# Mutating a nanobody against 6-pyruvoyl tetrahydrobiopterin synthase

The target is 6-pyruvoyl tetrahydrobiopterin synthase from Desulfurococcaceae, possibly one domain of the full protein.

Target sequence: MVNVMKFRDCVGGFYFNSAHYTPVGGSLLLHGHTFSVEVCVSGSLDVSSYWVVDFLKLKELIEGLVKSLDYSLLIPASDLNKVRFEGPFKTRLVSLDCSLITAECLAKYVCDEVSKALVGKGYEFLVKIFEGVDSYVEFVCG

The binder is a 113-residue nanobody (VHH).

Starting design: QVQLVESGGGLVQPGRSLRLSCAASGYTISISNSAWYRQAPGKQRELVASIFTSGTTLYADSVKGRFTISRDNGKNTVYLQMNSLKPEDTAVYYCNVFTNKYWGQGTQVTVSS

Folding the sequences together gives this model.
């Protein structure tokens, strides 16, 4: 029997706190969320390690990604020169390549970063982004 | 409008070091992730190292312990320090600033005796 076993390895429990602006009642409103992230990698076992992906490596990658978004204002690339802050605080701006920084944008961003960082032929990635307690987006790439 | 200029490549002997620079203009590098990729002839482009907005770094297994990515926000420049170079490191190295969006022209690194 030549059989290709496939497994889905998942990590979750990652959170970040960011501000963004999206339409609310027809206007763009600046507001914050605690976002949570789950990432799964689907693939075949590596012959030498007998795993699809090293959980420690996957966790370290996702931790780094959420830390890169944490305590920041998330802005579209097109708005880079349109946003200015004044006040007794340091600004942390993070730009993403989306027309609006929605949960869908975040899901795509995380999936893109994970797929470029985890070089394994035939991987499929699933990213889930929660916005609040009851709404989430799933995105598949790979 | 956004330009990335890589420099620092060249021909070196195995075991030696090189430092690549990627100077950005028209874009502030501190607000997005930056990375170095490489591509050898006939091979797919591969991620070498990333530095996130937080300062967190990631490395390909093949370069861990030998290469160091860093960023100087004041000079708007991303660096790749490459130590203990091997013939397998021979490739064109590309700077990427802002995931999948802005790319440099590439700088050749050749490791050969």
């Amino acid at each position: 029997m030549v059989n290709v076993m496939k497994f889905r390895d998942c990590v979750g429990g990652f959170y970040f706190n960011s501000a963004h602006y999206t339409p609310v009642g027809g206007s763009l409103l600046l507001h914050g969320h605690t976002f949570s992230v789950e990432v799964c990698v689907s693939g075949s076992l590596d012959v030498s390690s007998y795993w699809v992906v090293d959980f420690l490596k996957l966790k370290e990658l996702i931790e780094g990604l959420v830390k890169s978004l944490d305590y920041s204002l998330l802005i579209p690339a097109s708005d880079l020169n349109k946003v200015r802050f004044e006040g007794p605080f340091k600004t942390r701006l993070v730009s993403l390549d989306c027309s609006l920084i929605t949960a869908e944008c975040l899901a795509k961003y995380v999936c893109d970063e994970v797929s470029k960082a985890l070089v394994g032929k035939g991987y499929e990635f699933l990213v889930k982004i929660f916005e609040g307690v009851d709404s989430y987006v799933e995105f598949v790439c790979g | 409008q956004v330009q990335l200029v890589e420099s620092g490549g060249g021909l070196v002997q195995p075991g030696r070091s090189l430092r690549l620079s990627c100077a950005a203009s028209g874009y502030t590098i501190s607000i997005s992730n930056s990375a170095w990729y490489r591509q050898a002839p006939g091979k797919q482009r591969e991620l070498v190292a990333s530095i996130f907005t937080s300062g967190t770094t990631l490395y390909a297994d093949s370069v861990k312990g030998r290469f160091t990515i860093s960023r100087d926000n004041g000079k708007n420049t991303v660096y790749l320090q490459m130590n203990s170079l091997k013939p397998e490191d021979t490739a064109v190295y590309y700077c990427n600033v802002f995931t999948n969006k802005y790319w440099g022209q590439g700088t050749q690194v050749t490791v050969s005796s």

The site on the target spans a helical stretch from K57 to S68, helical residues A77 and L80, a strand from R92 to L96, the loop residue D97, and another helical stretch from K108 to A117. Residues are numbered sequentially along each chain, without an antibody numbering scheme.

All structures and binding changes here are predicted, and none is measured. Each trial mutates the working design, the best so far, and is compared with it.

## Trial 1: L58→F

As far as binding the target goes, L58→F is predicted to be beneficial. In CDR2, leucine packs only against target L61, whereas phenylalanine also reaches K57 and E60. The broader ring plausibly covers more of the helix, including the nonpolar stems of those charged side chains. Binder K64 also gains a salt bridge to target E60. F58 joins the working design.

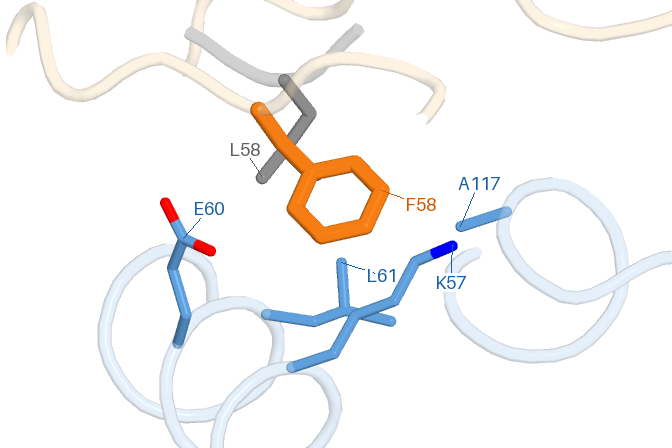
L58→F beside target K57, E60, L61 and A117, with the old side chain gray, the new one orange and target residues blue. The close-ups each come from a single predicted structure, whose polar contacts are dashed; a bond that most other predictions lack is treated as absent in the text.

## Trial 2: F58→R

Set against the working design, the F58→R variant is predicted to bind far more weakly. No reliable bound structure emerges, so its contacts are unknown. Arginine might pair with target E60, but it removes the ring from L61 and brings positive charge near K57, a likely poor exchange. F58 stays.

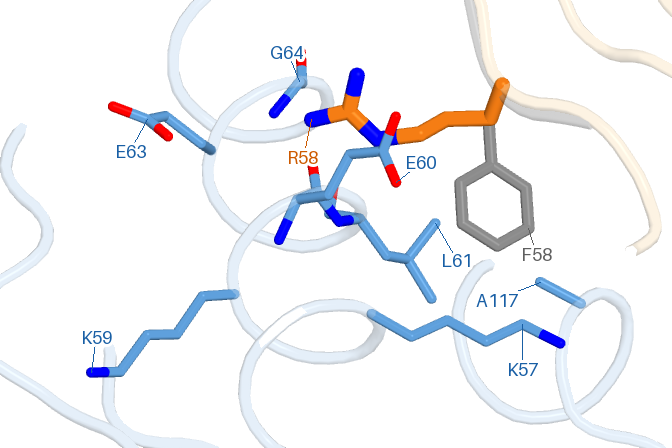
F58→R overlaid on the working design's pose, with target K57, E60 and L61 among the residues drawn.

## Trial 3: S54→D

The modelled interface after S54→D is plausibly much less stable. This CDR2 serine rests against target K67, and the aspartate variant cannot be placed with confidence. A neighboring lysine may look like a partner for an acid, but the cost of stripping water from a carboxylate here could outweigh any attraction. The mutation is dropped.

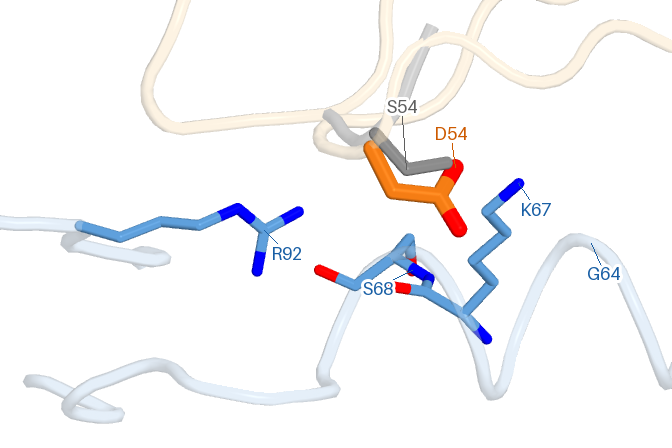
S54→D overlaid on the working design's pose, near target G64, K67, S68 and R92.

## Trial 4: F52→N

For this binder, F52→N is predicted to hinder binding severely. The CDR2 phenylalanine lies on target G64, L65 and S68, where glycine leaves room for a ring to approach the helix. The variant has no dependable pose. Asparagine is probably too small and polar to cover that surface, and F52 is retained.

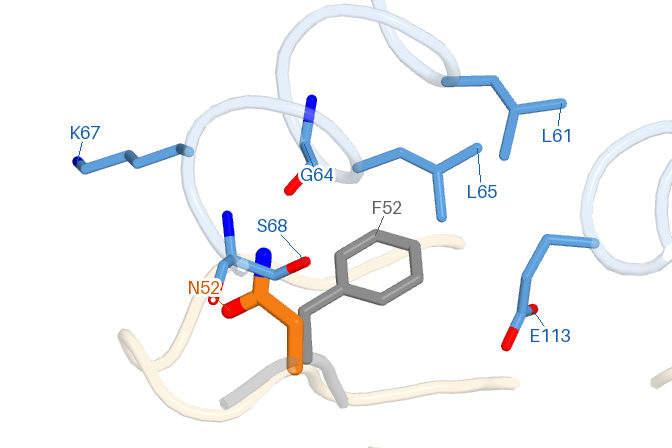
F52→N overlaid on the working design's pose, with target G64, L65 and S68 among its neighbors.

## Trial 5: T53→S and F58→Y

One would expect the variant with T53→S and F58→Y to bind much more weakly than the working design. In CDR2, T53 hydrogen-bonds to target R92 and the S68 backbone and packs on V94, while F58 covers K57, E60 and L61.

The variant's placement is uncertain. Serine lacks a methyl group that may suit V94, and tyrosine adds a hydroxyl that may be awkward to bury. Either or both could be responsible, and neither is kept.

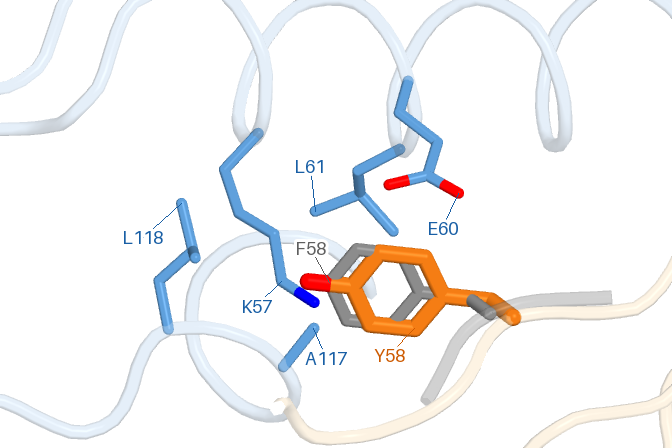
F58→Y near target K57, E60, L61, A117 and L118.

## Trial 6: N33→D

Note on N33→D: predicted affinity for the target falls sharply. The CDR1 asparagine hydrogen-bonds to target Y109 and E113, and the variant yields no trustworthy complex. Aspartate has nearly the same shape, but it loses the amide's hydrogen-bond donor and would face E113 with a like charge, the probable cause. N33 remains.

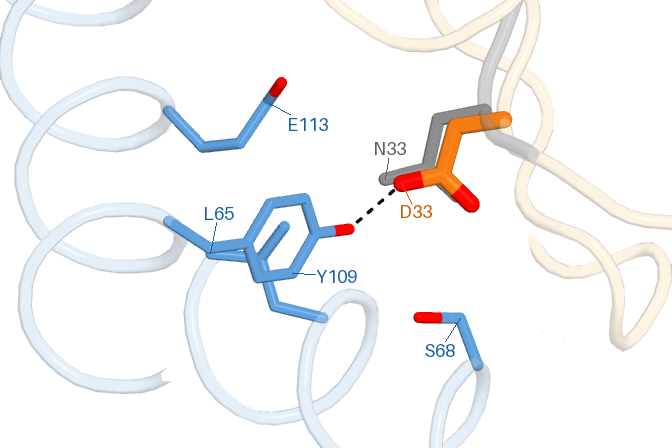
N33→D near target L65, S68, Y109 and E113.

## Trial 7: I31→V and S54→I

For predicted binding, I31→V with S54→I is about neutral. In CDR1, valine keeps isoleucine's packing on target L80 and S95 and its backbone hydrogen bond to S95, but no longer reaches L93. I54 rests on target K67 as serine does, while binder T56 loses touch with target G64. The pair is tolerated, though opposing effects could be cancelling. The working design is unchanged.

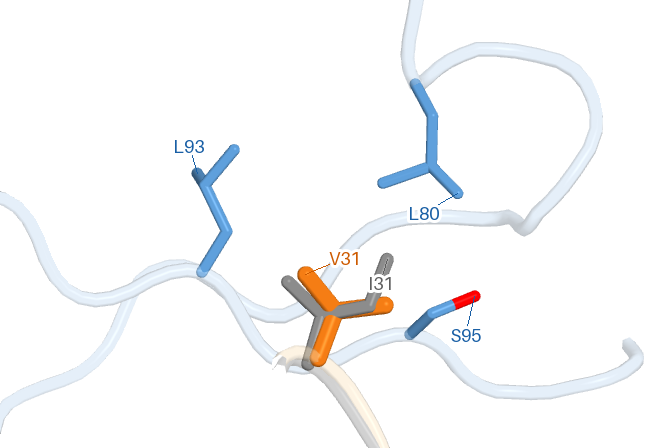
I31→V beside target L80, L93 and S95.

## Trial 8: F58→Q

Compared with the working design, the F58→Q variant shows far inferior predicted binding. No convincing pose is found to replace the ring's packing on target K57, E60 and L61. Glutamine is uncharged, so arginine's charge is unlikely to be the whole explanation in trial 2. Both results suggest a need for hydrophobic bulk, and F58 stays.

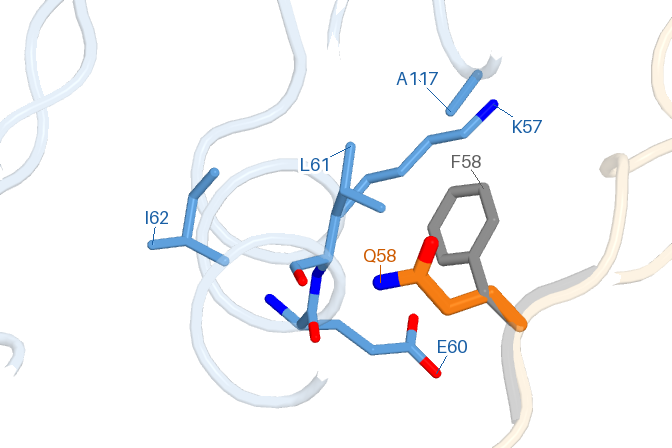
F58→Q overlaid on the working design's pose, near target K57, E60, L61, I62 and A117.

## Trial 9: N96→S

After N96→S, the modelled interface is plausibly about as stable as before. Neither side chain at this CDR3 position makes a lasting contact with the target, which probably explains the indifference. Binder I31 loses its packing on target L93 without evident cost. The mutation is not adopted.

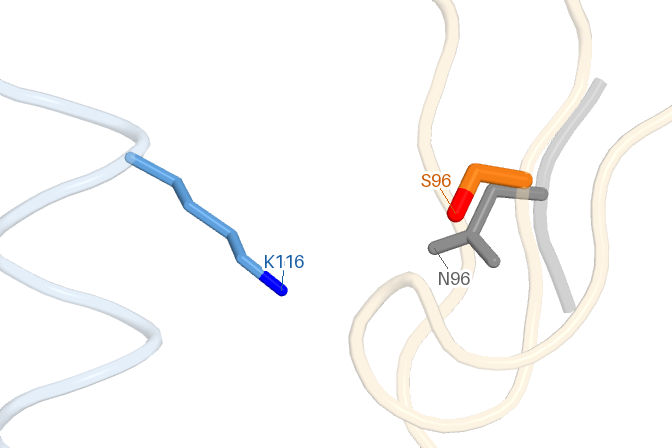
N96→S with target K116.

## Trial 10: F98→L

In this binder, F98→L is predicted to help binding. The CDR3 phenylalanine packs on target A77, S95, L96 and D97, and leucine keeps all but A77. Elsewhere, binder Y27 settles on target L80 and binder T99 on Y109, while binder F58 loses E60 and binder D61 its packing on K57.

The smaller side chain may let the loops seat better, although these mixed changes do not establish the cause. L98 is carried forward.

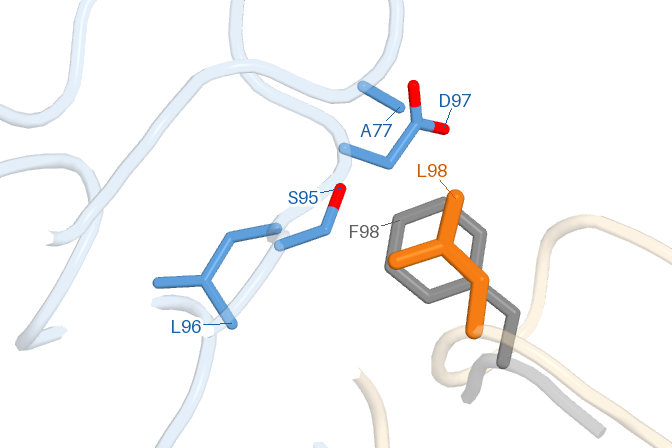
F98→L beside target A77, S95, L96 and D97.

## Trial 11: T53→E

The T53→E variant is expected to bind far more weakly than the working design. Glutamate forms a salt bridge with target R92 and still packs on V94, but loses threonine's hydrogen bond to the S68 backbone. Binder Y27 also trades packing on target L80 for a hydrogen bond to S95. The salt bridge apparently cannot replace a short side chain anchored to the backbone. T53 is retained.

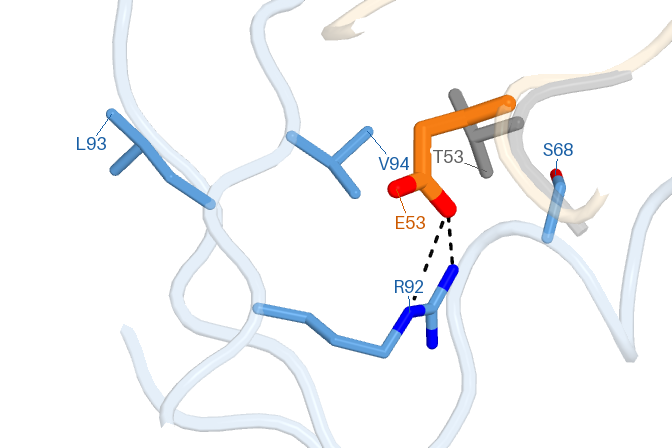
T53→E near target S68, R92, L93 and V94.

## Trial 12: N33→K and S54→A

Note on N33→K with S54→A: predicted affinity improves. Lysine replaces asparagine's hydrogen bonds to target Y109 and E113 with packing and a salt bridge to E113. Alanine keeps serine's contact with target K67, adds packing on S68, and hydrogen-bonds to S68 through its backbone.

Binder T53 and T56 gain hydrogen bonds to target S68 and G64, respectively, although binder F52 loses its packing on those residues. Binder N100 exchanges packing on target K116 for a hydrogen bond to D112. Charge pairing and a reseated CDR2 are both plausible contributors, and neither mutation is tested alone. Both enter the working design.

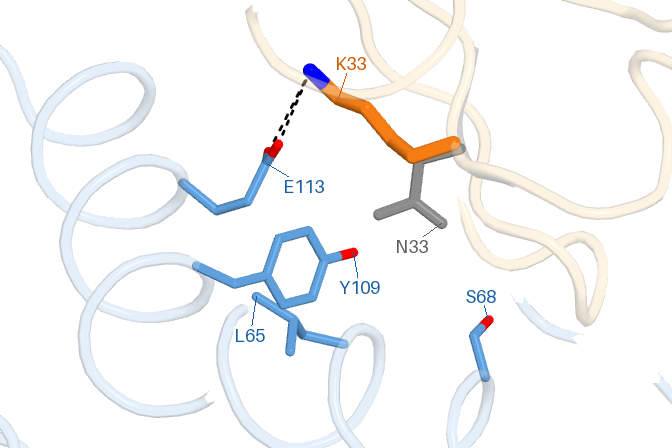
N33→K near target L65, S68, Y109 and E113.

## Trial 13: T99→K

Where binding is concerned, T99→K is predicted to be strongly detrimental. This CDR3 threonine packs on target Y109 and E113 and hydrogen-bonds to E113. The variant has no reliable pose. Despite the nearby acids, lysine may be too long for the space, or be repelled by target K116 and binder K33. T99 stays.

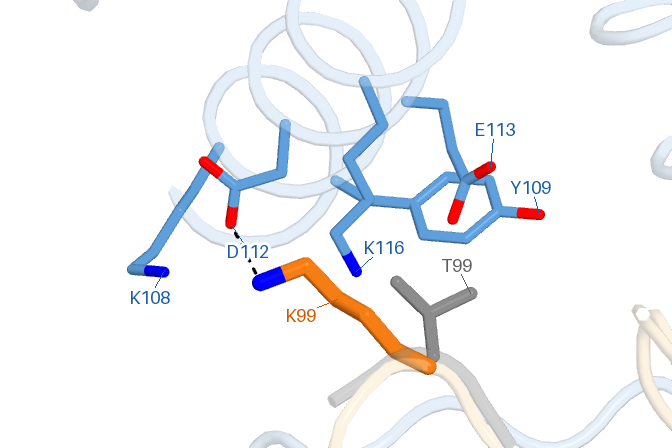
T99→K near target K108, Y109, D112, E113 and K116.

## Trial 14: Y27→Q

Against the working design, the Y27→Q variant is essentially indistinguishable in predicted binding. The CDR1 tyrosine packs on target L80, whereas glutamine only grazes A77, L80 and S95. Binder S32 gains a hydrogen bond to target S95, and binder L98 reaches A77. Either the ring contributes little or these contacts compensate for it. Y27 is kept.

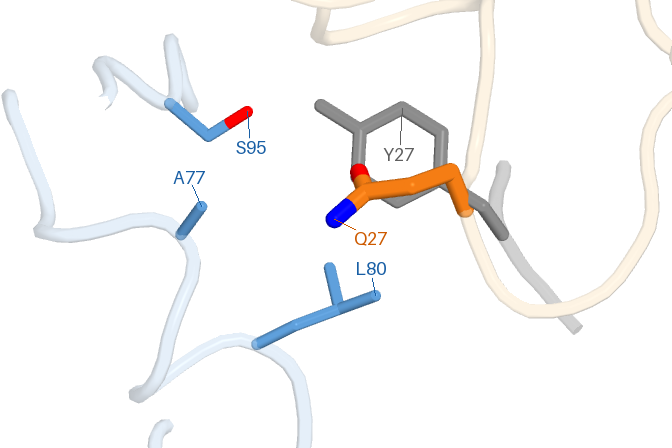
Y27→Q beside target A77, L80 and S95.

## Trial 15: L98→I

The modelled interface after L98→I is plausibly less stable. Isoleucine keeps leucine's contacts with target L96 and D97 but loses S95, while binder K101 picks up A77. The side chains are the same size, so shape is the likely issue: isoleucine branches closer to the backbone and may fit the strand less well. L98 remains.

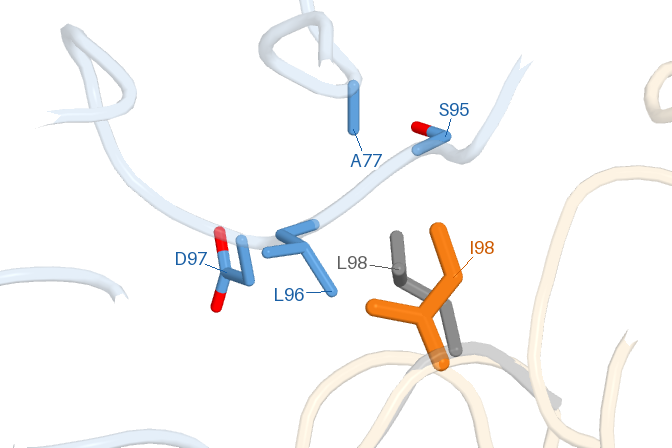
L98→I beside target A77, S95, L96 and D97.

## Trial 16: I31→D and A54→V

For this binder, I31→D with A54→V is predicted to hinder binding greatly. D31 still touches target L80 and bonds to S95 through the backbone, but loses isoleucine's packing on L93 and S95. V54 packs on target S68 and R92, giving up K67 and alanine's hydrogen bond to S68. Binder T53 loses its backbone's bond to S68, and binder T56 leaves target G64.

A charge beside target leucines and a displaced CDR2 could each be costly. The tolerance of I54 in trial 7 cautions against blaming bulk alone. Neither mutation is kept.

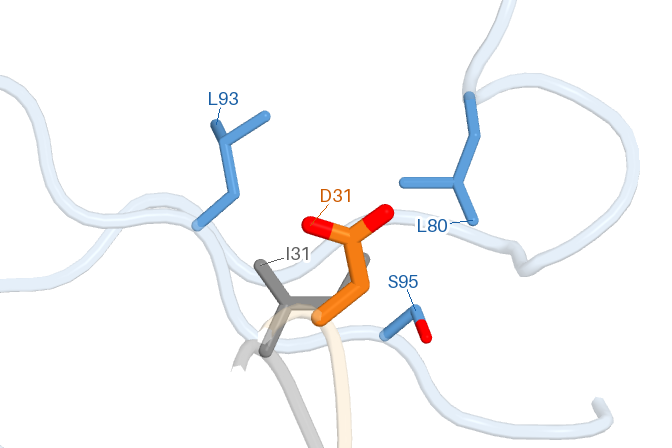
I31→D beside target L80, L93 and S95.

## The resulting design

The best design overall comes from trial 12 and carries N33→K, S54→A, L58→F and F98→L. It is predicted to bind far better than the starting design, with a confidently modelled interface.

Final design: QVQLVESGGGLVQPGRSLRLSCAASGYTISISKSAWYRQAPGKQRELVASIFTAGTTFYADSVKGRFTISRDNGKNTVYLQMNSLKPEDTAVYYCNVLTNKYWGQGTQVTVSS

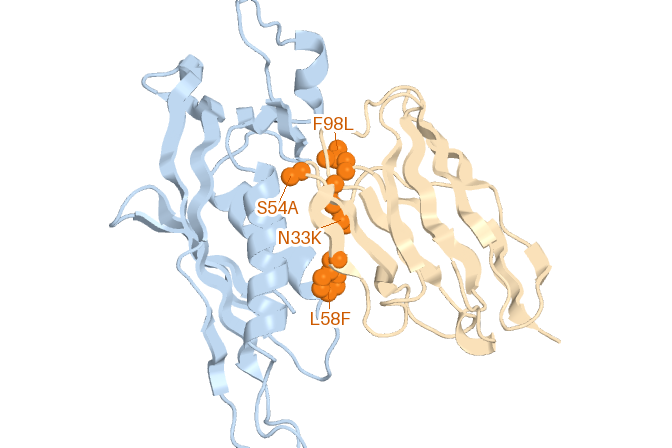
The final complex, with the target pale blue, the binder pale orange and side chains that differ from the start as orange spheres.

## What this target wants from a binder

Along the target's K57 to S68 helix, the predictions favor hydrophobic cover from CDR2: phenylalanine at binder 58 over L61, and at binder 52 over L65. Between them, threonine at 53 bonds to the target's S68 backbone and touches V94. Alanine at 54 fits beside S68, although its benefit is seen only together with K33.

At the target strand, they favor nonpolar side chains: leucine at binder 98 over either phenylalanine or isoleucine, and isoleucine or possibly valine at 31, whose backbone pairs with S95. Facing target E113, they favor lysine or a neutral hydrogen-bond donor at binder 33, and a compact threonine at 99. Binder positions 27 and 96 tolerate the replacements tried.

The predictions argue against swapping the rings at binder 52 and 58 for flexible polar groups, placing acids at 33, 53 or 54 (and perhaps 31), or putting lysine at 99. A nearby opposite charge is not enough to justify a mutation, since a new salt bridge seems to help only where the surrounding fit is preserved.